The target was a DUF1699 family protein from Methanomethylovorans, or possibly a single domain of it, and the binder was a nanobody of 124 residues.

Target sequence: MKIRVINSKEEIHAVNQNEEIVHLTFKPHNTDILTLIMQYPQIKALQISSAYHRTISNYVKKCLEIRGVKLLEIDM

Starting nanobody: QVQLVESGGGLVQPGGSLRLSCAASGFTINRYIMGWFRQDPGKEREFVAALSPSGDRSAYADSVKGRFTISRDNAKNTLYLQMNNPKPEDTAVYYCARFGLEPSGGRPLFKIYWGQGTQVTVSS

Co-folded model of the target and the binder:
């Protein structure tokens, strides 16, 4: 399974069509997450640290649910 | 020109029902995530409900789940919020919202496009 690692907000436009799991190594803003999942409908999961997971607003988590995108916490 | 026009607000008694409408123009609502937010005076806008572009997935704020239903009519390009069993804490201005990507310096960025809102008052 190919995991795409995104290291900064500037890289959120660089996901390939075959990359379904995206790992964010930076603290994403709500708009970064929403931009990413709306631009790339093939994404099935986002991986982020537990610390960053707690900063994501409830409505963004609901949008992930609507798109069928799993939000996975990675202990880093 | 993108426009979202809410209607159907007003005074409702607890336990009653009210249906809000959002007439959309300048775009086709089944191509976007559409949603409802609400706002009390002096507070930030709060998510209420959203509907996927295909219409097969919906999500609700925990406070309204089981009481409110989001739906749409694609032929009328209109989004709805059915408010059943409203409570005094549901009193707010309700806003129709379109989620989308808009160009920003040649790159798409997420943006919410808002309507002007409709007041709902649930008598205490």
């Amino acid at each position: 399974m190919k995991i795409r690692v995104i290291n900064s907000k500037e890289e959120i436009h660089a996901v390939n069509q075959n990359e379904e799991i995206v790992h964010l190594t930076f603290k994403p803003h709500n708009t970064d997450i929403l931009t990413l999942i709306m631009q790339y409908p093939q994404i099935k999961a986002l991986q982020i640290s537990s610390a960053y997971h707690r900063t994501i607003s409830n409505y963004v988590k609901k949008c992930l649910e609507i798109r069928g995108v799993k939000l996975l916490e990675i202990d880093m | 020109q993108v426009q979202l026009v809410e209607s159907g607000g007003g005074l409702v008694q607890p336990g009653g029902s009210l249906r809000l409408s959002c007439a959309a123009s300048g775009f086709t609502i089944n191509r976007y995530i559409m949603g409802w937010f609400r706002q009390d005076p002096g507070k930030e806008r709060e998510f209420v409900a959203a509907l996927s572009p295909s219409g097969d997935r919906s999500a609700y704020a925990d406070s309204v789940k089981g009481r409110f239903t989001i739906s749409r009519d694609n032929a009328k390009n209109t989004l709805y919020l059915q408010m059943n069993n409203p409570k005094p804490e549901d009193t707010a201005v309700y806003y129709c919202a379109r989620f989308g990507l808009e160009p920003s310096g040649g790159r798409p960025l997420f943006k919410i496009y808002w309507g002007q809102g409709t007041q709902v008052t649930v008598s205490s």

The site was largely helical. One stretch of the target contributed Thr31, Leu34, Thr35, Met38 and Gln39, another contributed Asn58, Tyr59, Lys62, Cys63, Glu65, Ile66 and Arg67, and His13 and Gly68 lay in loops. Numbering is sequential along each chain and follows no antibody scheme.

All structures were generated by a model, and the effects on binding were predicted from those interfaces rather than measured. Each variant carried one or two swaps in the nanobody and was compared with the template, the best design up to that point.

## Positions 51 and 110

The first variant had threonine in place of Leu51, a CDR2 residue that grazed the target's Ile66, and tyrosine in place of Phe110, a CDR3 residue resting on the target's Leu34, Thr35 and Met38. It was predicted to underperform the template in binding and was set aside. Tyr110 kept a backbone hydrogen bond to Thr35 but packed against Thr31 instead, while Thr51 remained peripheral. The added hydroxyl may have suited this largely nonpolar patch poorly.

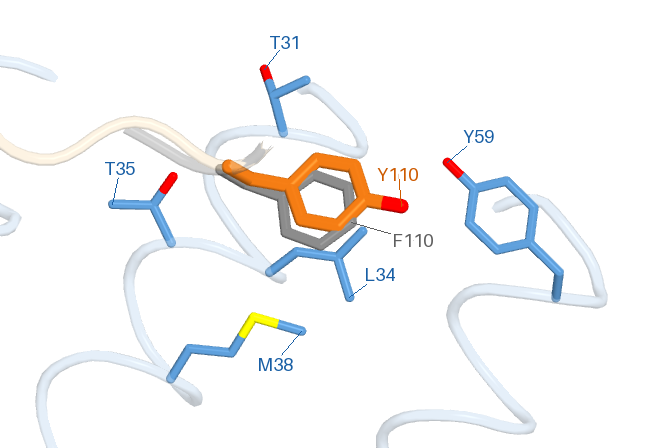
Tyrosine (orange) in place of Phe110 (gray), with the target's Thr31, Leu34, Thr35, Met38 and Tyr59 in blue. Dashes in these pictures mark polar contacts in a single prediction; only those that persist from model to model count as bonds in the text.

## Positions 59 and 108

Tyrosine was put in place of Ala59 in CDR2, which met the target's Lys62 and Ile66, and glutamine in place of Pro108 in CDR3, which met its His13 and Gln39. Judged against the template, the variant's predicted hold was far looser. It could not be placed reliably on the target, so no contacts explained the loss.

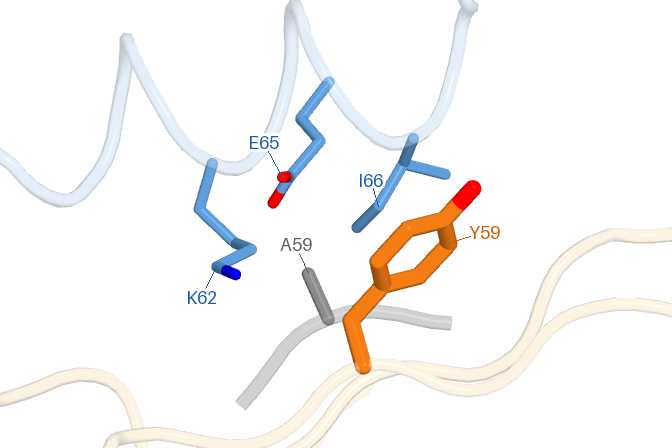
Tyrosine in place of Ala59, beside the target's Lys62, Glu65 and Ile66.

## Positions 33 and 50

This variant carried methionine in place of Ile33 in CDR1, which lay against the target's Arg67, and valine in place of Ala50 in CDR2, which scarcely reached its Ile66. In the model, the pair seemed to favor complex formation, and the variant became the template. Met33 spanned Cys63, Ile66 and Arg67, and Val50 engaged Ile66, although the binder's Ala59 lost that contact. Fuller nonpolar coverage of the helix probably helped, but neither swap could be credited alone.

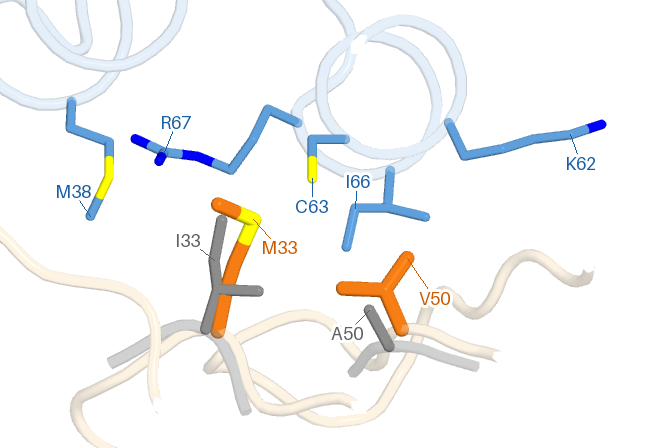
Methionine in place of Ile33 and valine in place of Ala50, near the target's Cys63, Ile66 and Arg67.

## Position 52

Phenylalanine was introduced in place of Ser52, a CDR2 residue at the fringe of the target's Ile66. Computed binding showed a large loss relative to the template. The ring covered the target's Cys63, Ile66 and Arg67, but the binder's Met33 lost Ile66 and Arg67, and its Val50 lost Ile66. Despite gains in contact elsewhere, the bulky ring appeared to displace better-fitting neighbors.

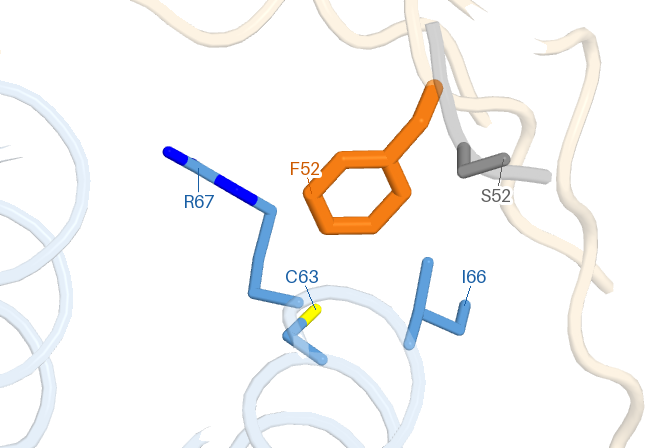
Phenylalanine in place of Ser52, with the target's Cys63, Ile66 and Arg67.

## Position 58

Glycine went in place of Ser58 in CDR2, which only brushed the target's Ile66. Incorporating it was predicted to leave affinity about the same, and the template was kept. Gly58 was equally marginal, suggesting that the serine side chain had contributed little.

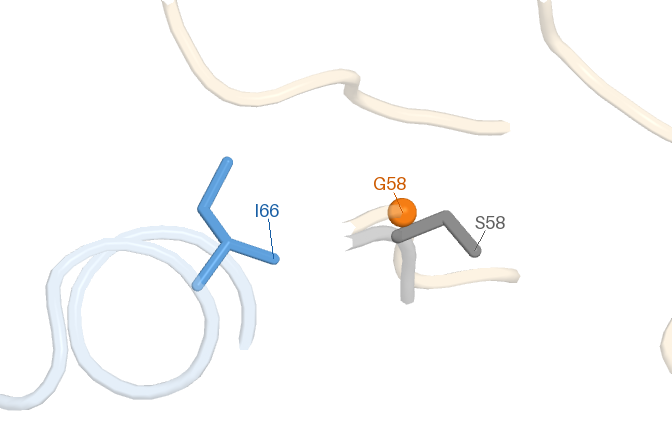
Glycine in place of Ser58, near the target's Ile66.

## Positions 52 and 110

Arginine in place of Ser52, at the edge of the target's Ile66, was combined with threonine in place of Phe110, which in this template covered the target's Thr31, Leu34, Thr35 and Met38. With these swaps, the model indicated, binding would probably be compromised. Arg52 formed a hydrogen bond to the Ile66 backbone, and Thr110 added hydrogen bonds to Thr35 but packed only against Leu34 and Met38. The binder's Met33 and Phe99 also lost the target's Arg67 and Cys63, respectively. The polar gains apparently did not repay the lost packing.

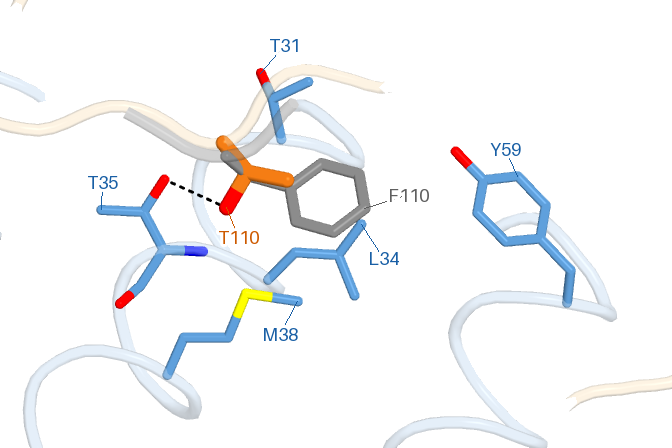
Threonine in place of Phe110, with the target's Thr31, Leu34, Thr35 and Met38.

## Positions 51 and 110 revisited

Threonine in place of Leu51 and tyrosine in place of Phe110 were tried on the newer template, where the leucine skimmed the target's Ile66 and the phenylalanine lay along its helix from Thr31 to Met38. The variant underperformed the template in predicted binding. Tyr110 preserved the contacts of phenylalanine and Thr51 stayed peripheral, so the contacts did not account for the decline.

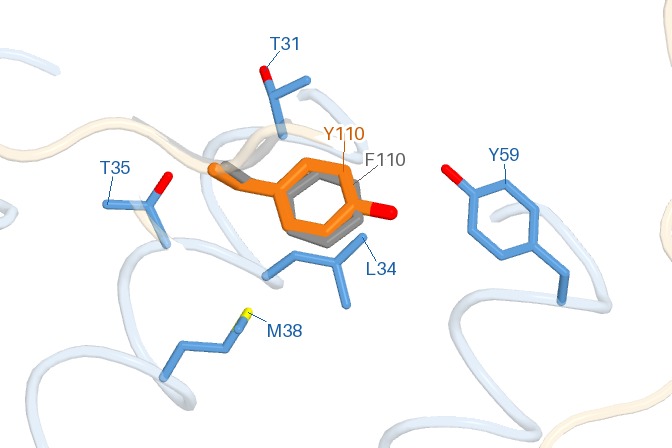
Tyrosine in place of Phe110, beside the target's Thr31, Leu34, Thr35 and Met38.

## Positions 50 and 99

Isoleucine stood in place of Val50, which touched the target's Ile66, and aspartate in place of Phe99 in CDR3, which touched its Tyr59 and Cys63. The modelled hold was neither appreciably firmer nor looser, and the template stood. Ile50 reached the target's Tyr59, Lys62, Cys63 and Ile66, while Asp99 met Met38 and formed a salt bridge with Arg67. The cost of taking a carboxylate out of water may have offset these additions.

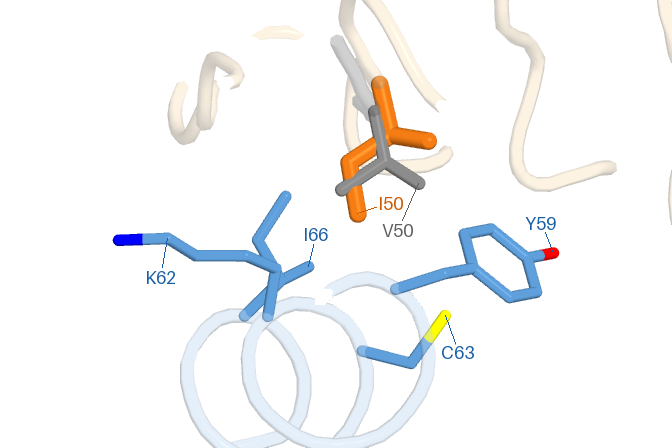
Isoleucine in place of Val50, with the target's Tyr59, Lys62, Cys63 and Ile66.

## Position 101

Proline was put in place of Leu101, a CDR3 residue seated against the target's Thr35, Met38 and Gln39. Relative to the template, the swap was predicted to strongly disfavor complex formation. Pro101 retained only Met38. Leucine's shape probably fitted this surface closely, and proline may also have constrained the loop.

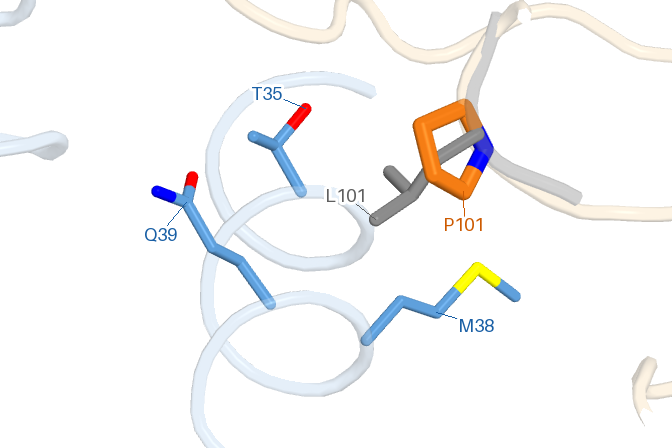
Proline in place of Leu101, facing the target's Thr35, Met38 and Gln39.

## Positions 52 and 108

Valine in place of Ser52, which bordered the target's Ile66, accompanied leucine in place of Pro108, which rested on its His13 and Gln39. When binding was computed, the result was a loss relative to the template. Val52 engaged Ile66 as the binder's Met33 lost it, and Leu108 made only glancing contacts. Crowding at position 52, a less well-shaped CDR3, or both could have been responsible.

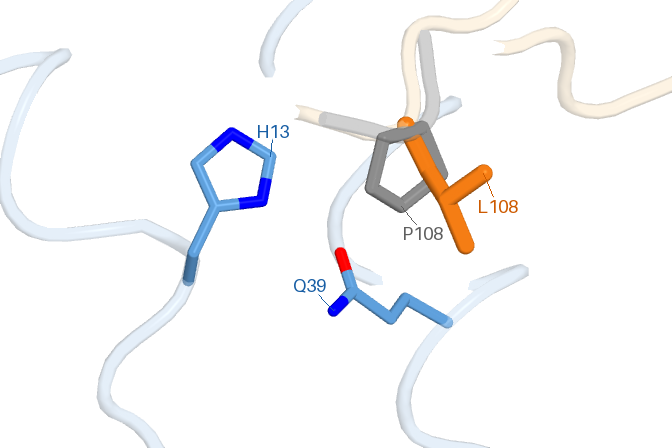
Leucine in place of Pro108, near the target's His13 and Gln39.

## Positions 59 and 101

This variant had threonine in place of Ala59, which touched the target's Lys62, and arginine in place of Leu101, which touched its Thr35, Met38 and Gln39. Incorporating both was expected to reduce affinity sharply. No dependable binding geometry emerged, so a poor fit of the long, charged arginine near Met38 remained a conjecture.

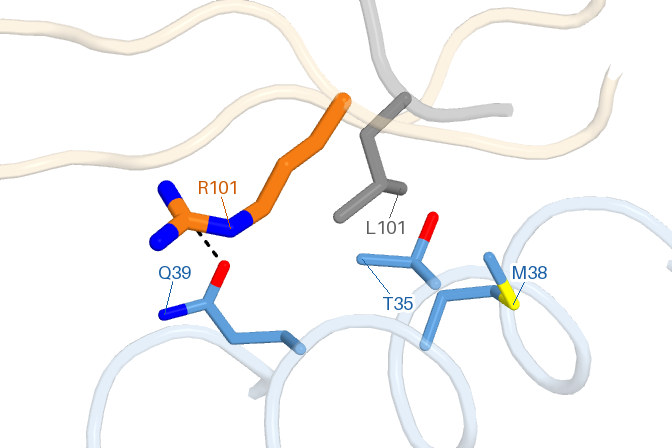
Arginine in place of Leu101, with the target's Thr35, Met38 and Gln39.

## Positions 57 and 110

Aspartate went in place of Arg57 in CDR2, which leaned on the target's Ile66, and leucine in place of Phe110, on the patch around the target's Leu34 and Met38. The prediction was that binding would probably be severely compromised. The position of the nanobody was uncertain, and the charge reversal could not be separated from the loss of the aromatic ring.

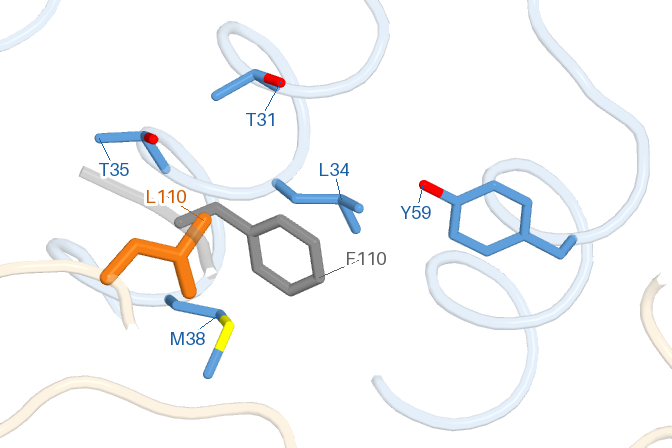
Leucine in place of Phe110, with the variant laid onto the template's pose beside the target's Thr31, Leu34, Thr35 and Met38.

## Charges at positions 51 and 110

Arginine in place of Leu51, which hardly met the target's Ile66, was paired with aspartate in place of Phe110, which covered its Thr31, Leu34, Thr35 and Met38. This binder was predicted to underperform the template by a wide margin. No trustworthy complex was obtained, although a carboxylate would plausibly be ill suited beside Leu34 and Met38.

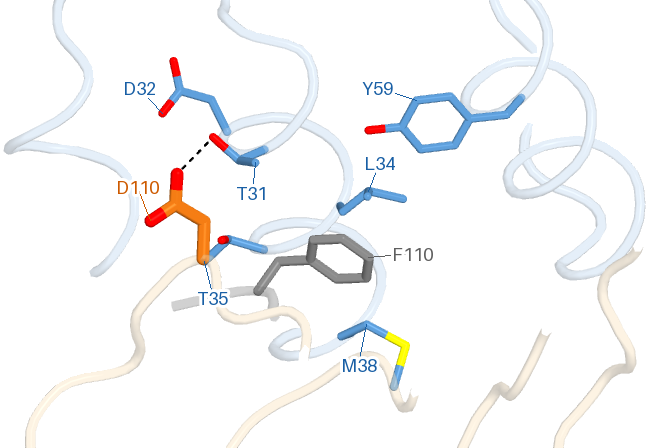
Aspartate in place of Phe110, near the target's Thr31, Asp32, Leu34, Thr35 and Met38.

## Position 99

Leucine was introduced in place of Phe99, which lay against the target's Tyr59 and Cys63. Judged against the template, the predicted hold was firmer, and the swap was carried forward. Leu99 kept only Tyr59, but the binder's Ile112 now also reached Tyr59, and its Arg57 formed a hydrogen bond to the target's Ile66 backbone. Both contacts had also appeared in the Asp99 variant, so removing the ring may have let neighbors settle, with leucine doing so without adding a charge.

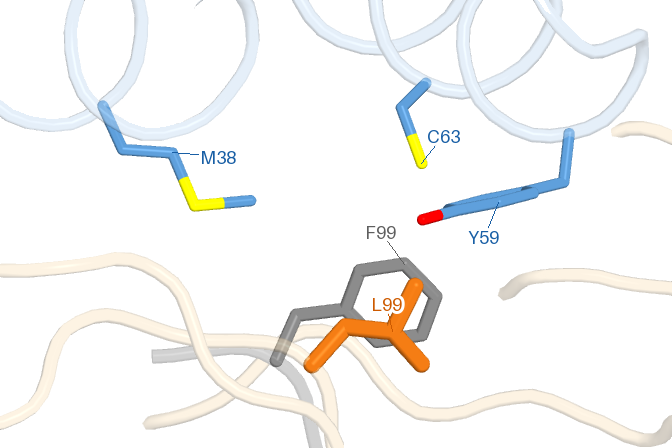
Leucine in place of Phe99, with the target's Met38, Tyr59 and Cys63.

## Positions 50 and 109

Alanine in place of Val50, which contacted the target's Ile66, restored the starting residue, and threonine went in place of Leu109 in CDR3, which grazed the target's Thr35. Together they seemed to favor complex formation in the model, and the variant became the template. Both new residues touched the target only lightly, but its Lys62 regained a backbone hydrogen bond from the binder's Tyr60 and a salt bridge with the binder's Asp62. The benefit may therefore have been indirect, and it could not be assigned to either swap.

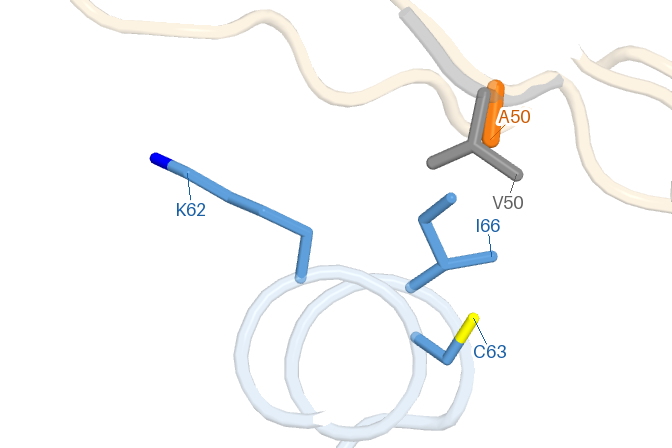
Alanine in place of Val50, near the target's Lys62, Cys63 and Ile66.

## Position 101 revisited

Tyrosine was put in place of Leu101, still lodged against the target's Thr35, Met38 and Gln39. Predicted binding showed a large loss relative to the template. The complex could not be modelled with confidence, but the result was consistent with a spot fitted to leucine's size and shape.

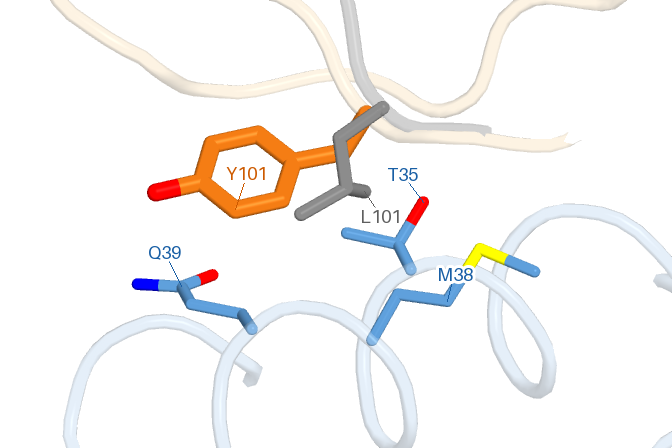
Tyrosine in place of Leu101, beside the target's Thr35, Met38 and Gln39.

## Positions 33 and 107

Phenylalanine stood in place of Met33, which by then touched the target's Met38, Cys63, Ile66 and Arg67, and tyrosine in place of Arg107 in CDR3, which touched its His13. Incorporating the pair was predicted to reduce affinity greatly. Phe33 lost Cys63, while Tyr107 kept His13. A rigid ring may have fitted less well than flexible methionine, but so small a change in contacts did not explain the size of the loss.

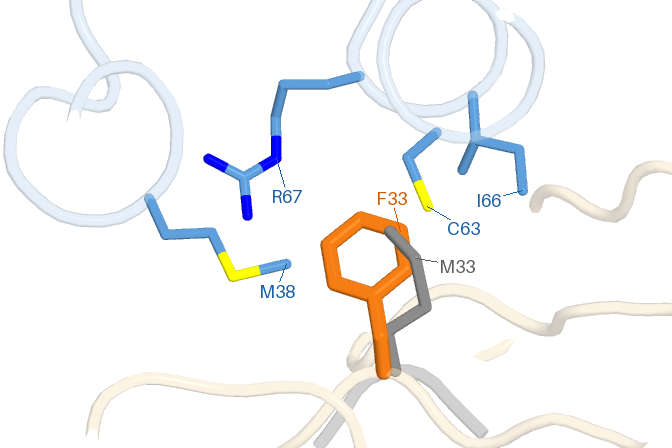
Phenylalanine in place of Met33, with the target's Met38, Cys63, Ile66 and Arg67.

## The resulting interface

The best design had methionine in place of Ile33, leucine in place of Phe99 and threonine in place of Leu109, with position 50 back at alanine. It was predicted to bind far better than the starting nanobody, and its interface was modelled with confidence.

Final nanobody: QVQLVESGGGLVQPGGSLRLSCAASGFTINRYMMGWFRQDPGKEREFVAALSPSGDRSAYADSVKGRFTISRDNAKNTLYLQMNNPKPEDTAVYYCARLGLEPSGGRPTFKIYWGQGTQVTVSS

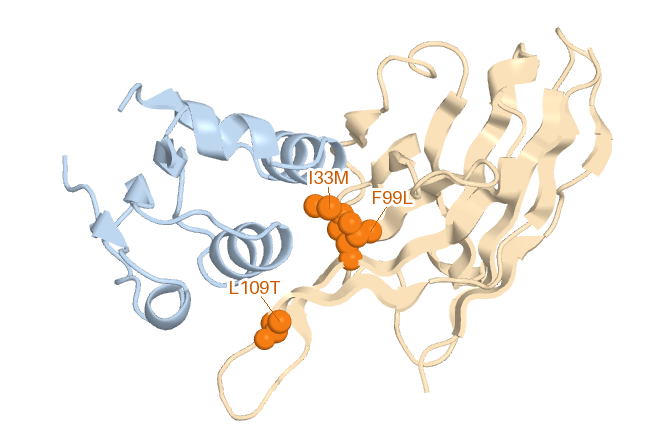
The final complex, with the target pale blue, the binder pale orange and the side chains that differ from the start as orange spheres.

The predictions favored closely fitted nonpolar side chains over both helical stretches. On one, the binder's Leu101 and Phe110 covered the target's Thr35 and Met38, while its Arg107 and Pro108 met His13 and Gln39. On the other, the favored design set flexible Met33 against the target's Cys63, Ile66 and Arg67, and Phe37, Phe47 and Ile112 around the target's Tyr59, with leucine preferred to phenylalanine at position 99. The binder's Arg57 and small Ala59 flanked the target's Ile66, and its Tyr60 backbone and acidic Asp62 held the target's Lys62.

The clearest things to avoid were proline or tyrosine at position 101 and phenylalanine at position 52. Every other variant that enlarged Ser52, or replaced Ala59, Pro108 or Phe110, was also predicted to bind less well, although each carried a second swap. Additional contacts, hydrogen bonds or salt bridges did not by themselves ensure better predicted binding, particularly when they came at the expense of existing packing.